# Reading a nanobody interface through its swaps

The target is a DUF4879 domain-containing protein from Chromobacteriaceae.

Target sequence: MKKKIAFYFALSFVVIHNAQAEDGDWIFVTRKVESPVVERAMAMAEAMRPSDDFMSQGKWAHAPLRDIPGGGEGYYALKQSGSIVKMGKGRIAYIATFKHINGSDESLGRYFVETKDCNRKKGRVWFGDVEGNANGNWGSFAIGDNTMNSHIAGILCNSYALTKNNKN

Starting nanobody: QVQLAETGGGLVQPGGARTLSCAASESISYFPAMGWYRQAPGKPRELVAEILRDGRINYGDSLKGRFTISRDNAANTVNLQMNNLAPEDTALYYCNAALETLDGTLDYWGQGTQVTVSS

Backbone model:
Amino acid sequence: MKKKIAFYFALSFVVIHNAQAEDGDWIFVTRKVESPVVERAMAMAEAMRPSDDFMSQGKWAHAPLRDIPGGGEGYYALKQSGSIVKMGKGRIAYIATFKHINGSDESLGRYFVETKDCNRKKGRVWFGDVEGNANGNWGSFAIGDNTMNSHIAGILCNSYALTKNNKN
Amino acid sequence: QVQLAETGGGLVQPGGARTLSCAASESISYFPAMGWYRQAPGKPRELVAEILRDGRINYGDSLKGRFTISRDNAANTVNLQMNNLAPEDTALYYCNAALETLDGTLDYWGQGTQVTVSS
């Protein structure tokens, strides 16, 4: 007998989510990297469009340098949207609000990683809806493999680590 | 969690050269930025050089040309080549690795390695 894939978390009872109140405090997380041929074509199209000196400025001189190209796919994360949530049985996760862009489509979600996976530097990143319900929607990650999942999990895990460092 | 270890400091004569090396406990490609800072007694800490994940490099004022930062992926180190050293370069040199978070920058620092320029 096949088990239902409706993987559920009991996050819905304790989750307080308000993604509609924020706009403009998004940080670029990652984008889909196309083949070298397509990337070169996109870069040439951008260069034909005059662009001023752009995003080389910033506190640590590495602020997100590019938006998601037209027709592309990528993710932004909402600043200060993260929190620790309990998943039951002593498991905890770090959750935050993300915006997914794919071409002209735009959607909000609450993505999370269990903190044990942060400590192991690999595991699953869960792509929840605005209420945090992932319904089995996850991707594998390993910190440092330079995939979209690893960048999404990375900012979640780094944000979790910052909460531990700021607790005196 | 992230640990950084600096090596390569020591005493050097004016006009000399030295290479500092920073080994990281995580892959250096994981960090949006890694770099070197220095602090002389009684002065604020200042940027010497930083290298971004995409390869861009920023140098502190008036250090370009004498100092070169590079990555060594095989050794998992970020290296600072310092040439034509002068007494003004005497300082404690710190490795830094920075991570982006939803709530600001998470910085990791090494313990520092002393470079002393004297004749």

Every structure here comes from a model, and every effect on binding is predicted from those structures rather than measured.

## Step 1

What happens when the binder takes Ala33Gly, Ile57Thr, Glu100Leu and Leu106Ile together?

Prediction: Stability is essentially unchanged, so the starting design stays.

Leu100 keeps the glutamate's contacts with target Ile27, Trp60 and Asn158, and adds nonpolar packing against target Ile155. Ile106 holds target Leu162 but gives up Ala161. Positions 33 and 57 contribute little contact. As the pose shifts, binder Arg53 reaches target Val29 and His151, while binder Leu102 leaves target Ala77. These changes may cancel out.

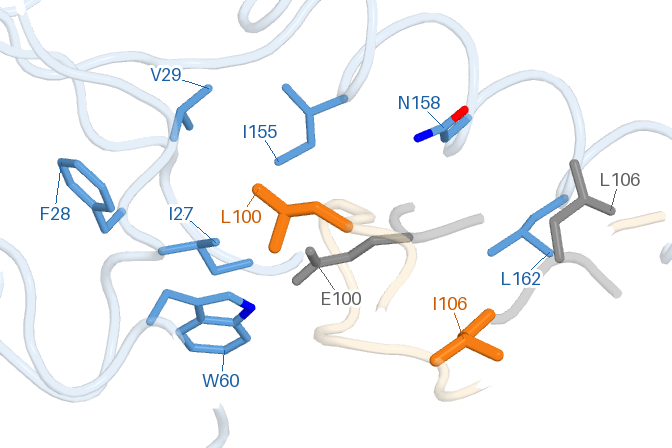
Glu100Leu and Leu106Ile are shown with old side chains in gray, new ones in orange, and target residues, including Ile27, Ile155 and Leu162, in blue. Here and below, any dashes link polar atoms that lie close in one sampled model; the description keeps to bonds found in a majority of the models.

## Step 2

How does the binder respond to Ala33Gly, Arg56Val and Asp103Ser?

Prediction: The swaps are predicted to destabilize the complex.

The original residues only graze the target, with binder Arg56 near target Ala61 and binder Asp103 near target Gln80. Two charges disappear, but the variant cannot be placed reliably, and such light contacts do not explain the loss.

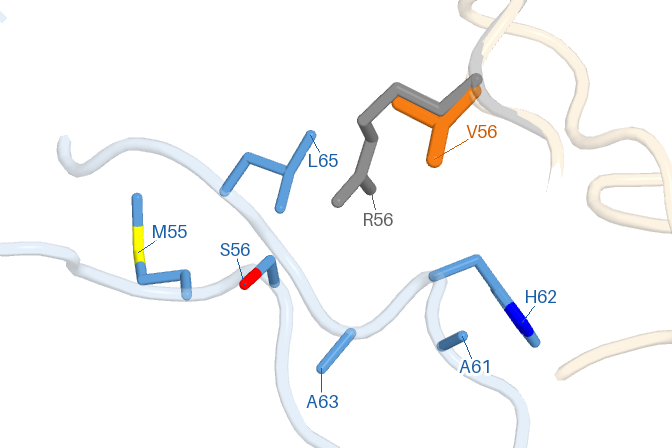
Arg56Val is laid onto the earlier pose, near target Ala61 and His62.

## Step 3

What would you expect from Leu52Ile, Leu99Ile, Glu100Phe and Leu102Gly?

Prediction: A large loss.

In the starting binder, Leu102 of the CDR3 loop nestles against target Ala77, Ile155 and Ser159, and its backbone hydrogen-bonds to target Gln80 and Ser159. Glycine removes the side chain and may loosen that backbone. With four swaps and no dependable pose, this remains an inference.

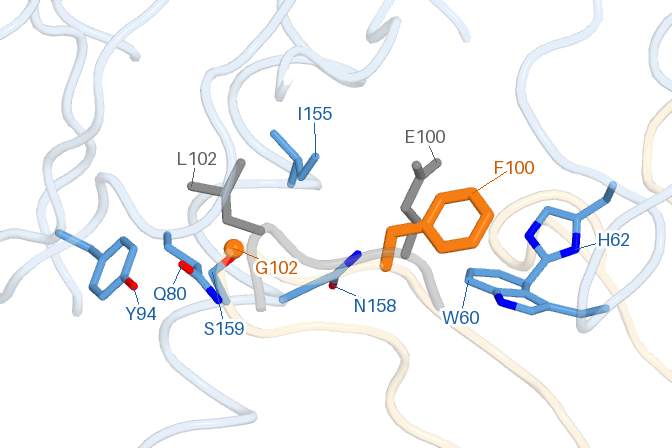
Leu102Gly and Glu100Phe are overlaid on the earlier pose beside target Trp60, Gln80 and Ile155.

## Step 4

Where do Tyr30Thr, Leu99Ser and Tyr108Gln take the design?

Prediction: They are expected to destabilize the complex.

Binder Tyr30 lies against target Ile143 and hydrogen-bonds to target Asn158, which binder Leu99 also touches. Binder Tyr108 is peripheral. Small polar replacements probably cover this surface less well, although the variant's placement is uncertain.

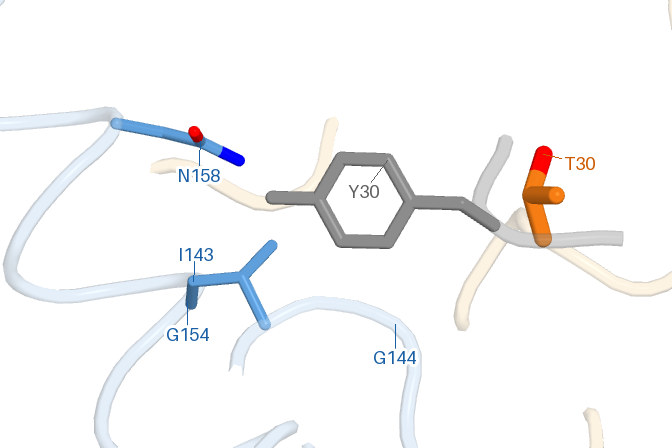
Tyr30Thr appears beside target Ile143 and Asn158.

## Step 5

What follows from Glu26Val, Pro32Arg, Leu52Lys and Thr105Ile?

Prediction: The combination brings a loss in modelled stability.

Valine gives up binder Glu26's salt bridge to target Lys121. Arg32 still meets target Trp60 and Ile105 brushes it, but binder Glu100 leaves that ring as the pose shifts. Lys52 finds no steady partner. Losing contacts without replacing them may account for the result.

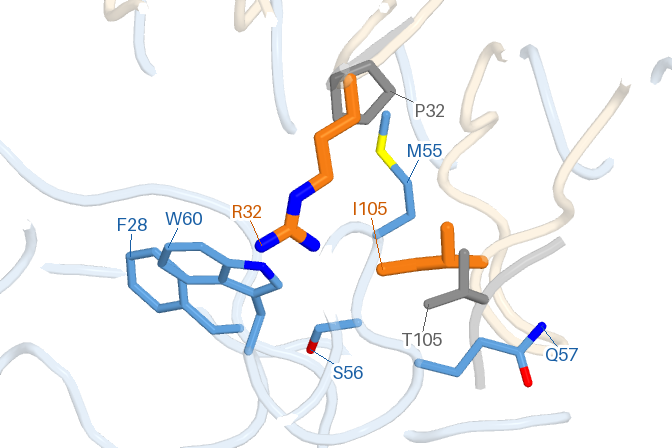
Thr105Ile and Pro32Arg are shown near target Met55 and Trp60, with the old binder laid onto the new pose.

## Step 6

How do Glu26Tyr, Ala33His, Arg56Ile and Leu99His fare?

Prediction: They are predicted to destabilize the complex greatly.

The binder loses the charge that pairs with target Lys121 and the leucine that rests on target Asn158. The new rings might also be hard to accommodate, but no trustworthy pose is available to check.

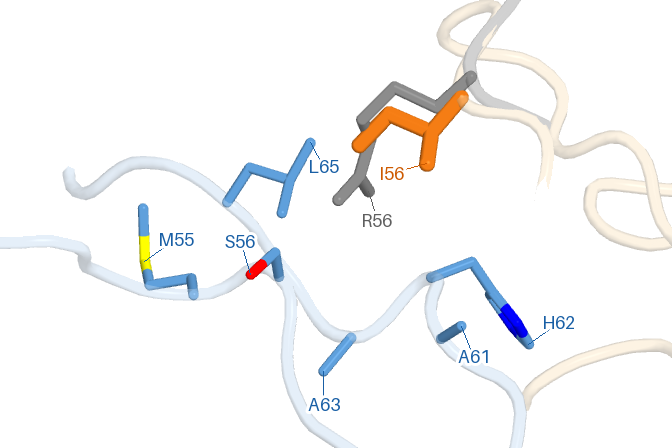
Arg56Ile is placed on the earlier pose near target Ala61 and His62.

## Step 7

What about Asn58Ser, Leu99Glu and Thr105Ser?

Prediction: This set is a predicted loss.

Of the three original binder residues, only Leu99 makes a substantial contact, against target Asn158. Glutamate could be costly there if its charge is partly buried without a partner. The new arrangement is unresolved, so the cause stays open.

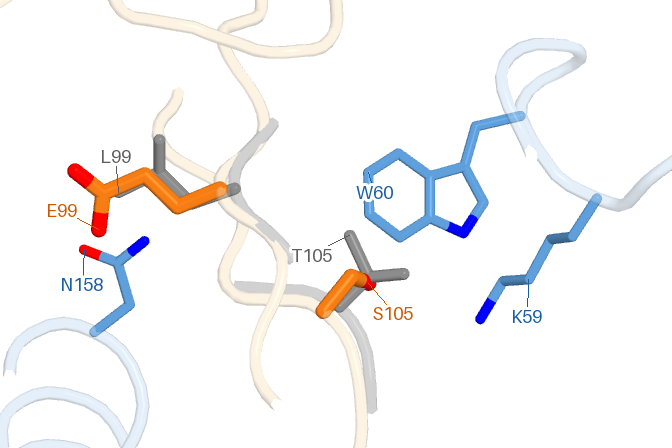
Leu99Glu and Thr105Ser are superimposed on the earlier pose with target Lys59, Trp60 and Asn158.

## Step 8

What do Tyr30Arg, Asp54Asn, Asp103Lys and Leu106Ala do together?

Prediction: They sharply destabilize the modelled complex.

The swaps remove the ring beside target Ile143, shorten the side chain covering target Ala161 and Leu162, and make the binder considerably more positive. Either packing or charge could matter, since the model settles on no clear binding geometry.

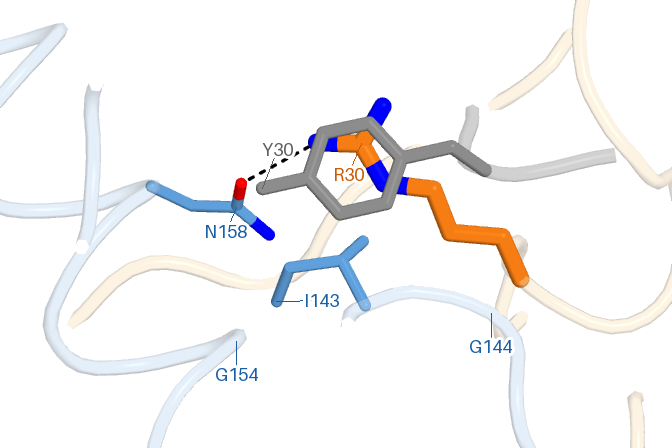
Tyr30Arg is drawn with target Ile143, Gly144 and Asn158.

## Step 9

Which way do Pro32Arg, Leu99Ile and Leu106Ile move the design?

Prediction: Computed stability stays about level, and the starting design remains the best so far.

Ile99 preserves contact with target Asn158, and Ile106 with target Leu162, suggesting that similar nonpolar side chains can serve at both sites. In the shifted pose, neither Arg32 nor binder Glu100 rests on target Trp60, with no evident net cost.

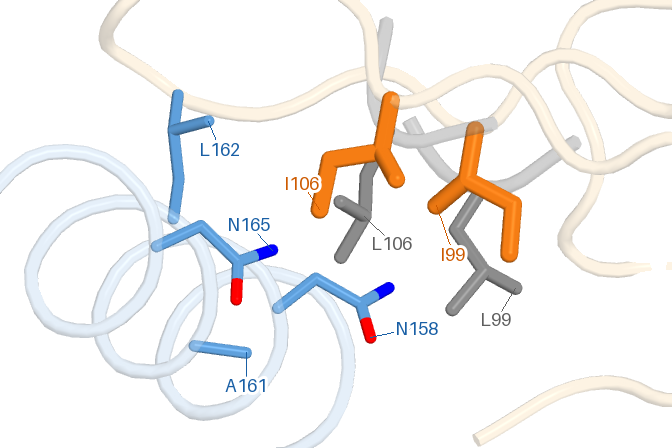
Leu106Ile and Leu99Ile sit near target Asn158, Ala161 and Leu162.

## Step 10

What would you expect from Pro32Ile, Glu50Lys, Glu100Leu and Asp103Glu?

Prediction: A large gain, and all four swaps carry forward into the best design so far.

Leu100 lies between target Ile27 and Ile155, a nonpolar setting that plausibly suits it, and keeps the backbone bond to target Asn158. Ile32, Lys50 and Glu103 make only glancing contacts, though Lys50 brings a positive charge near target Asp52.

The pose also shifts. Binder Arg53 engages target Val29 and His151, and binder Asp54 forms a salt bridge with target Arg31, while some CDR3 packing is lost. Glu100Leu and those Arg53 contacts also appear in step 1 without a gain, so the benefit seems to depend on the combination.

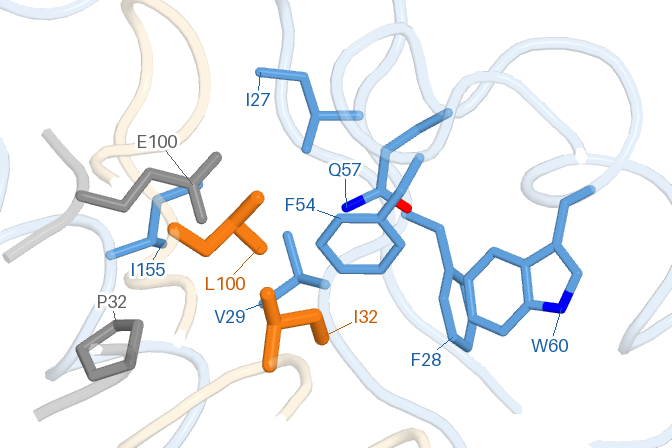
Glu100Leu and Pro32Ile are shown among target Ile27, Val29, Trp60 and Ile155.

## Step 11

On this new background, what comes of Ala98Gly, Thr101Val and Thr105Val?

Prediction: No appreciable change, so the swaps are set aside.

Valine resembles threonine in shape but lacks its hydroxyl. Val101 keeps target Asn158 and loses Leu162, while Val105 stays against target Met55. Position 98 has no steady partner either way, and binder Leu100 picks up target Val29. It looks like an even trade.

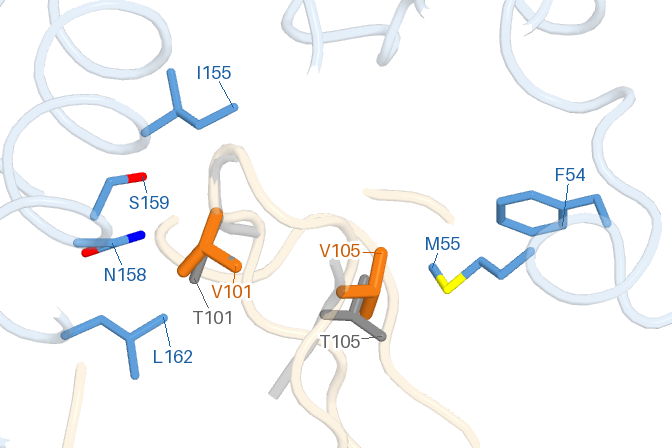
Thr101Val and Thr105Val appear with target Met55, Asn158 and Leu162.

## Step 12

How does the complex respond to Ser29Ala, Ile32Pro and Arg53Ser?

Prediction: The swaps are predicted to destabilize it.

Binder Arg53 hydrogen-bonds to the backbone of target Val29 and leans on target His151. Serine trades both for a backbone bond to target Asn146, so lost reach is a plausible cause. However, Ala29 also gives up a hydrogen bond to target Gly144, and Pro32 loses a faint contact with target Val29.

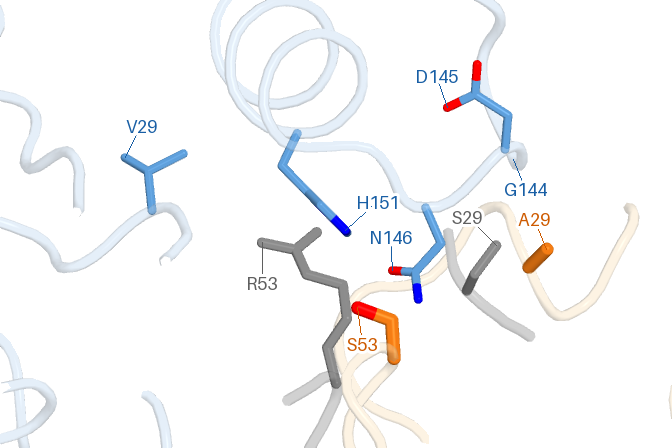
Arg53Ser and Ser29Ala are drawn near target Val29, Gly144, Asn146 and His151.

## Step 13

What happens with Ser29Ala, Tyr30Phe and Thr105Val?

Prediction: The swaps are predicted to stabilize the complex, and all three join the best design so far.

Ala29 exchanges contacts with target Gly144 and Asn146 for packing against Ile143. Phe30 lies against target Ile143 and Lys121, and although the hydroxyl is gone, its backbone bonds to target Asn158. Val105 leaves target Met55 and only skims Ser56 and Trp60.

Binder Glu103 gains a hydrogen bond to target Gln80, while binder Glu26 and Asp54 lose their salt bridges. Better nonpolar packing around target Ile143 may outweigh those losses, though no single swap can claim the credit.

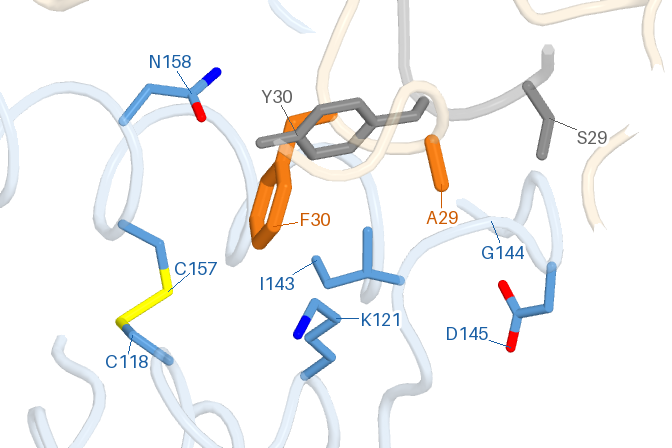
Tyr30Phe and Ser29Ala are shown beside target Lys121, Ile143 and Asn158.

## Step 14

Where do Leu52Ile, Leu100Val, Leu102Phe and Asp107Gln lead?

Prediction: To a large loss in computed stability.

Phe102 keeps the backbone bonds and touches more of the target, adding Ala77, Tyr94, Phe98 and Leu156. Ile52 meets target Phe54, and Gln107 grazes target Met55. More contact need not mean a better fit, and the ring may crowd its pocket. Meanwhile, the shorter Val100 loses target Ile27, and binder Glu103 loses its bond to target Gln80.

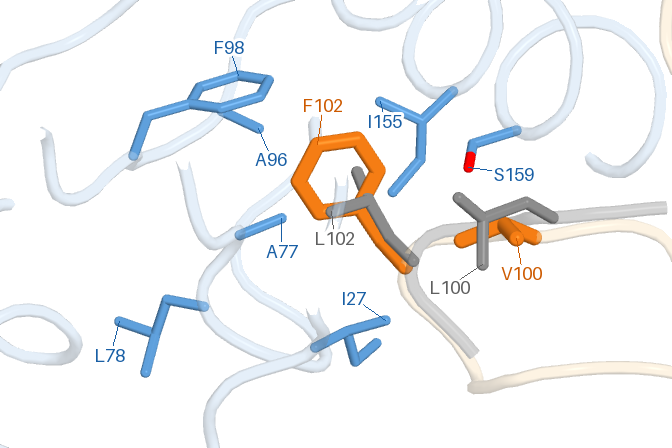
Leu102Phe and Leu100Val appear among target Ile27, Ala77, Ala96, Phe98 and Ile155.

## Step 15

What is the effect of Ala29Asp, Ile32Val, Leu102Gln and Leu106Trp?

Prediction: Together they are expected to destabilize the complex severely.

Gln102 adds hydrogen bonds to the backbone of target Ser81 and Gly82, but abandons leucine's packing against target Ala96, Ile155 and Ser159. That is probably a poor exchange in a largely nonpolar pocket. Val32 also loses target Trp60, whereas Asp29 and Trp106 retain target Ile143 and Leu162, respectively.

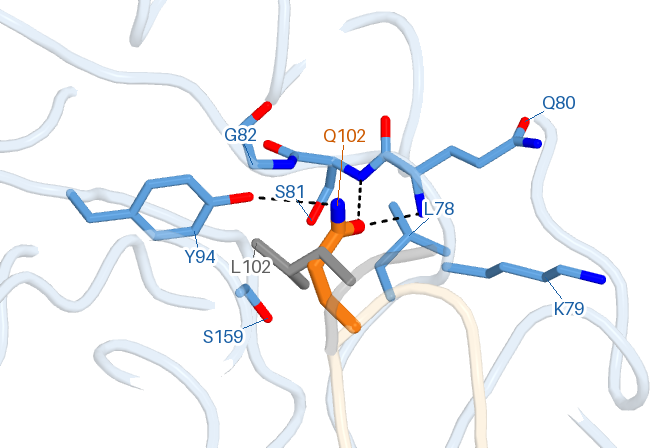
Leu102Gln is drawn with target Gln80, Ser81, Gly82 and Ser159.

## Step 16

How do Phe30Tyr, Leu99Tyr and Val105Thr fare?

Prediction: The result is a large predicted loss.

Tyr30 hydrogen-bonds to the backbone of target Cys118 and spreads its packing, but loses the backbone bond to target Asn158. Thr105 gains a bond to target Trp60. Tyr99 hardly reaches target Asn158, where leucine sits closely. A poorer fit around that asparagine is possible, though the contacts do not explain the size of the loss.

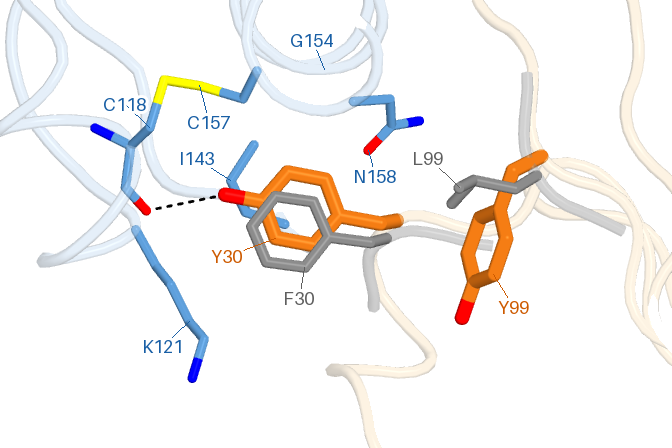
Phe30Tyr and Leu99Tyr are shown near target Cys118, Ile143 and Asn158.

## What the target wants from a binder

The best design overall comes from step 13, with a large predicted gain over the start. It carries Ser29Ala, Tyr30Phe, Pro32Ile, Glu50Lys, Glu100Leu, Asp103Glu and Thr105Val.

Final nanobody: QVQLAETGGGLVQPGGARTLSCAASESIAFFIAMGWYRQAPGKPRELVAKILRDGRINYGDSLKGRFTISRDNAANTVNLQMNNLAPEDTALYYCNAALLTLEGVLDYWGQGTQVTVSS

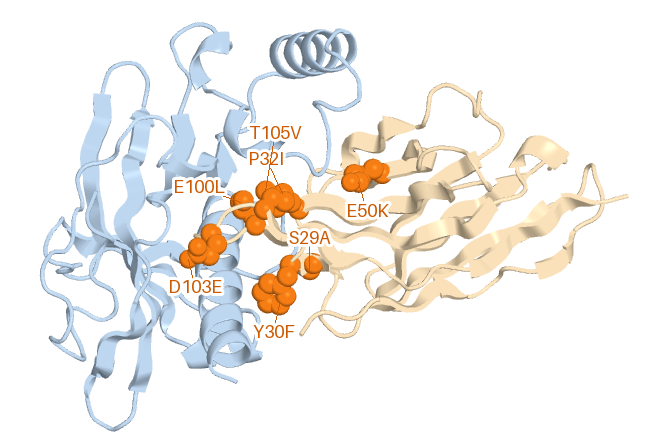
The final complex shows the target in pale blue and the binder in pale orange, with side chains that differ from the start as orange spheres.

Because every step combines swaps, preferences at single positions are inferences. In CDR3, the predictions favor medium-sized nonpolar side chains: binder Leu100 against target Ile27 and Ile155, and binder Leu102 against target Ala96, Ile155 and Ser159. Their backbones supply hydrogen bonds to target Asn158, Gln80 and Ser159. Leucine or isoleucine suits binder positions 99 and 106, facing target Asn158 and Leu162.

In CDR1, the favored design sets Ala29 and Phe30 against target Ile143, with Ile32 on target Trp60. Long charged side chains complete the interface: binder Arg53 reaches target Val29 and His151, binder Arg56 pairs with target Glu46, and binder Glu103 bonds to target Gln80.

The predictions disfavor combinations that put glycine, phenylalanine or glutamine at binder position 102, polar or aromatic residues at 99, threonine or arginine at 30, or serine at 53. Extra contacts and hydrogen bonds do not guarantee a predicted gain, especially when they come at the expense of existing packing.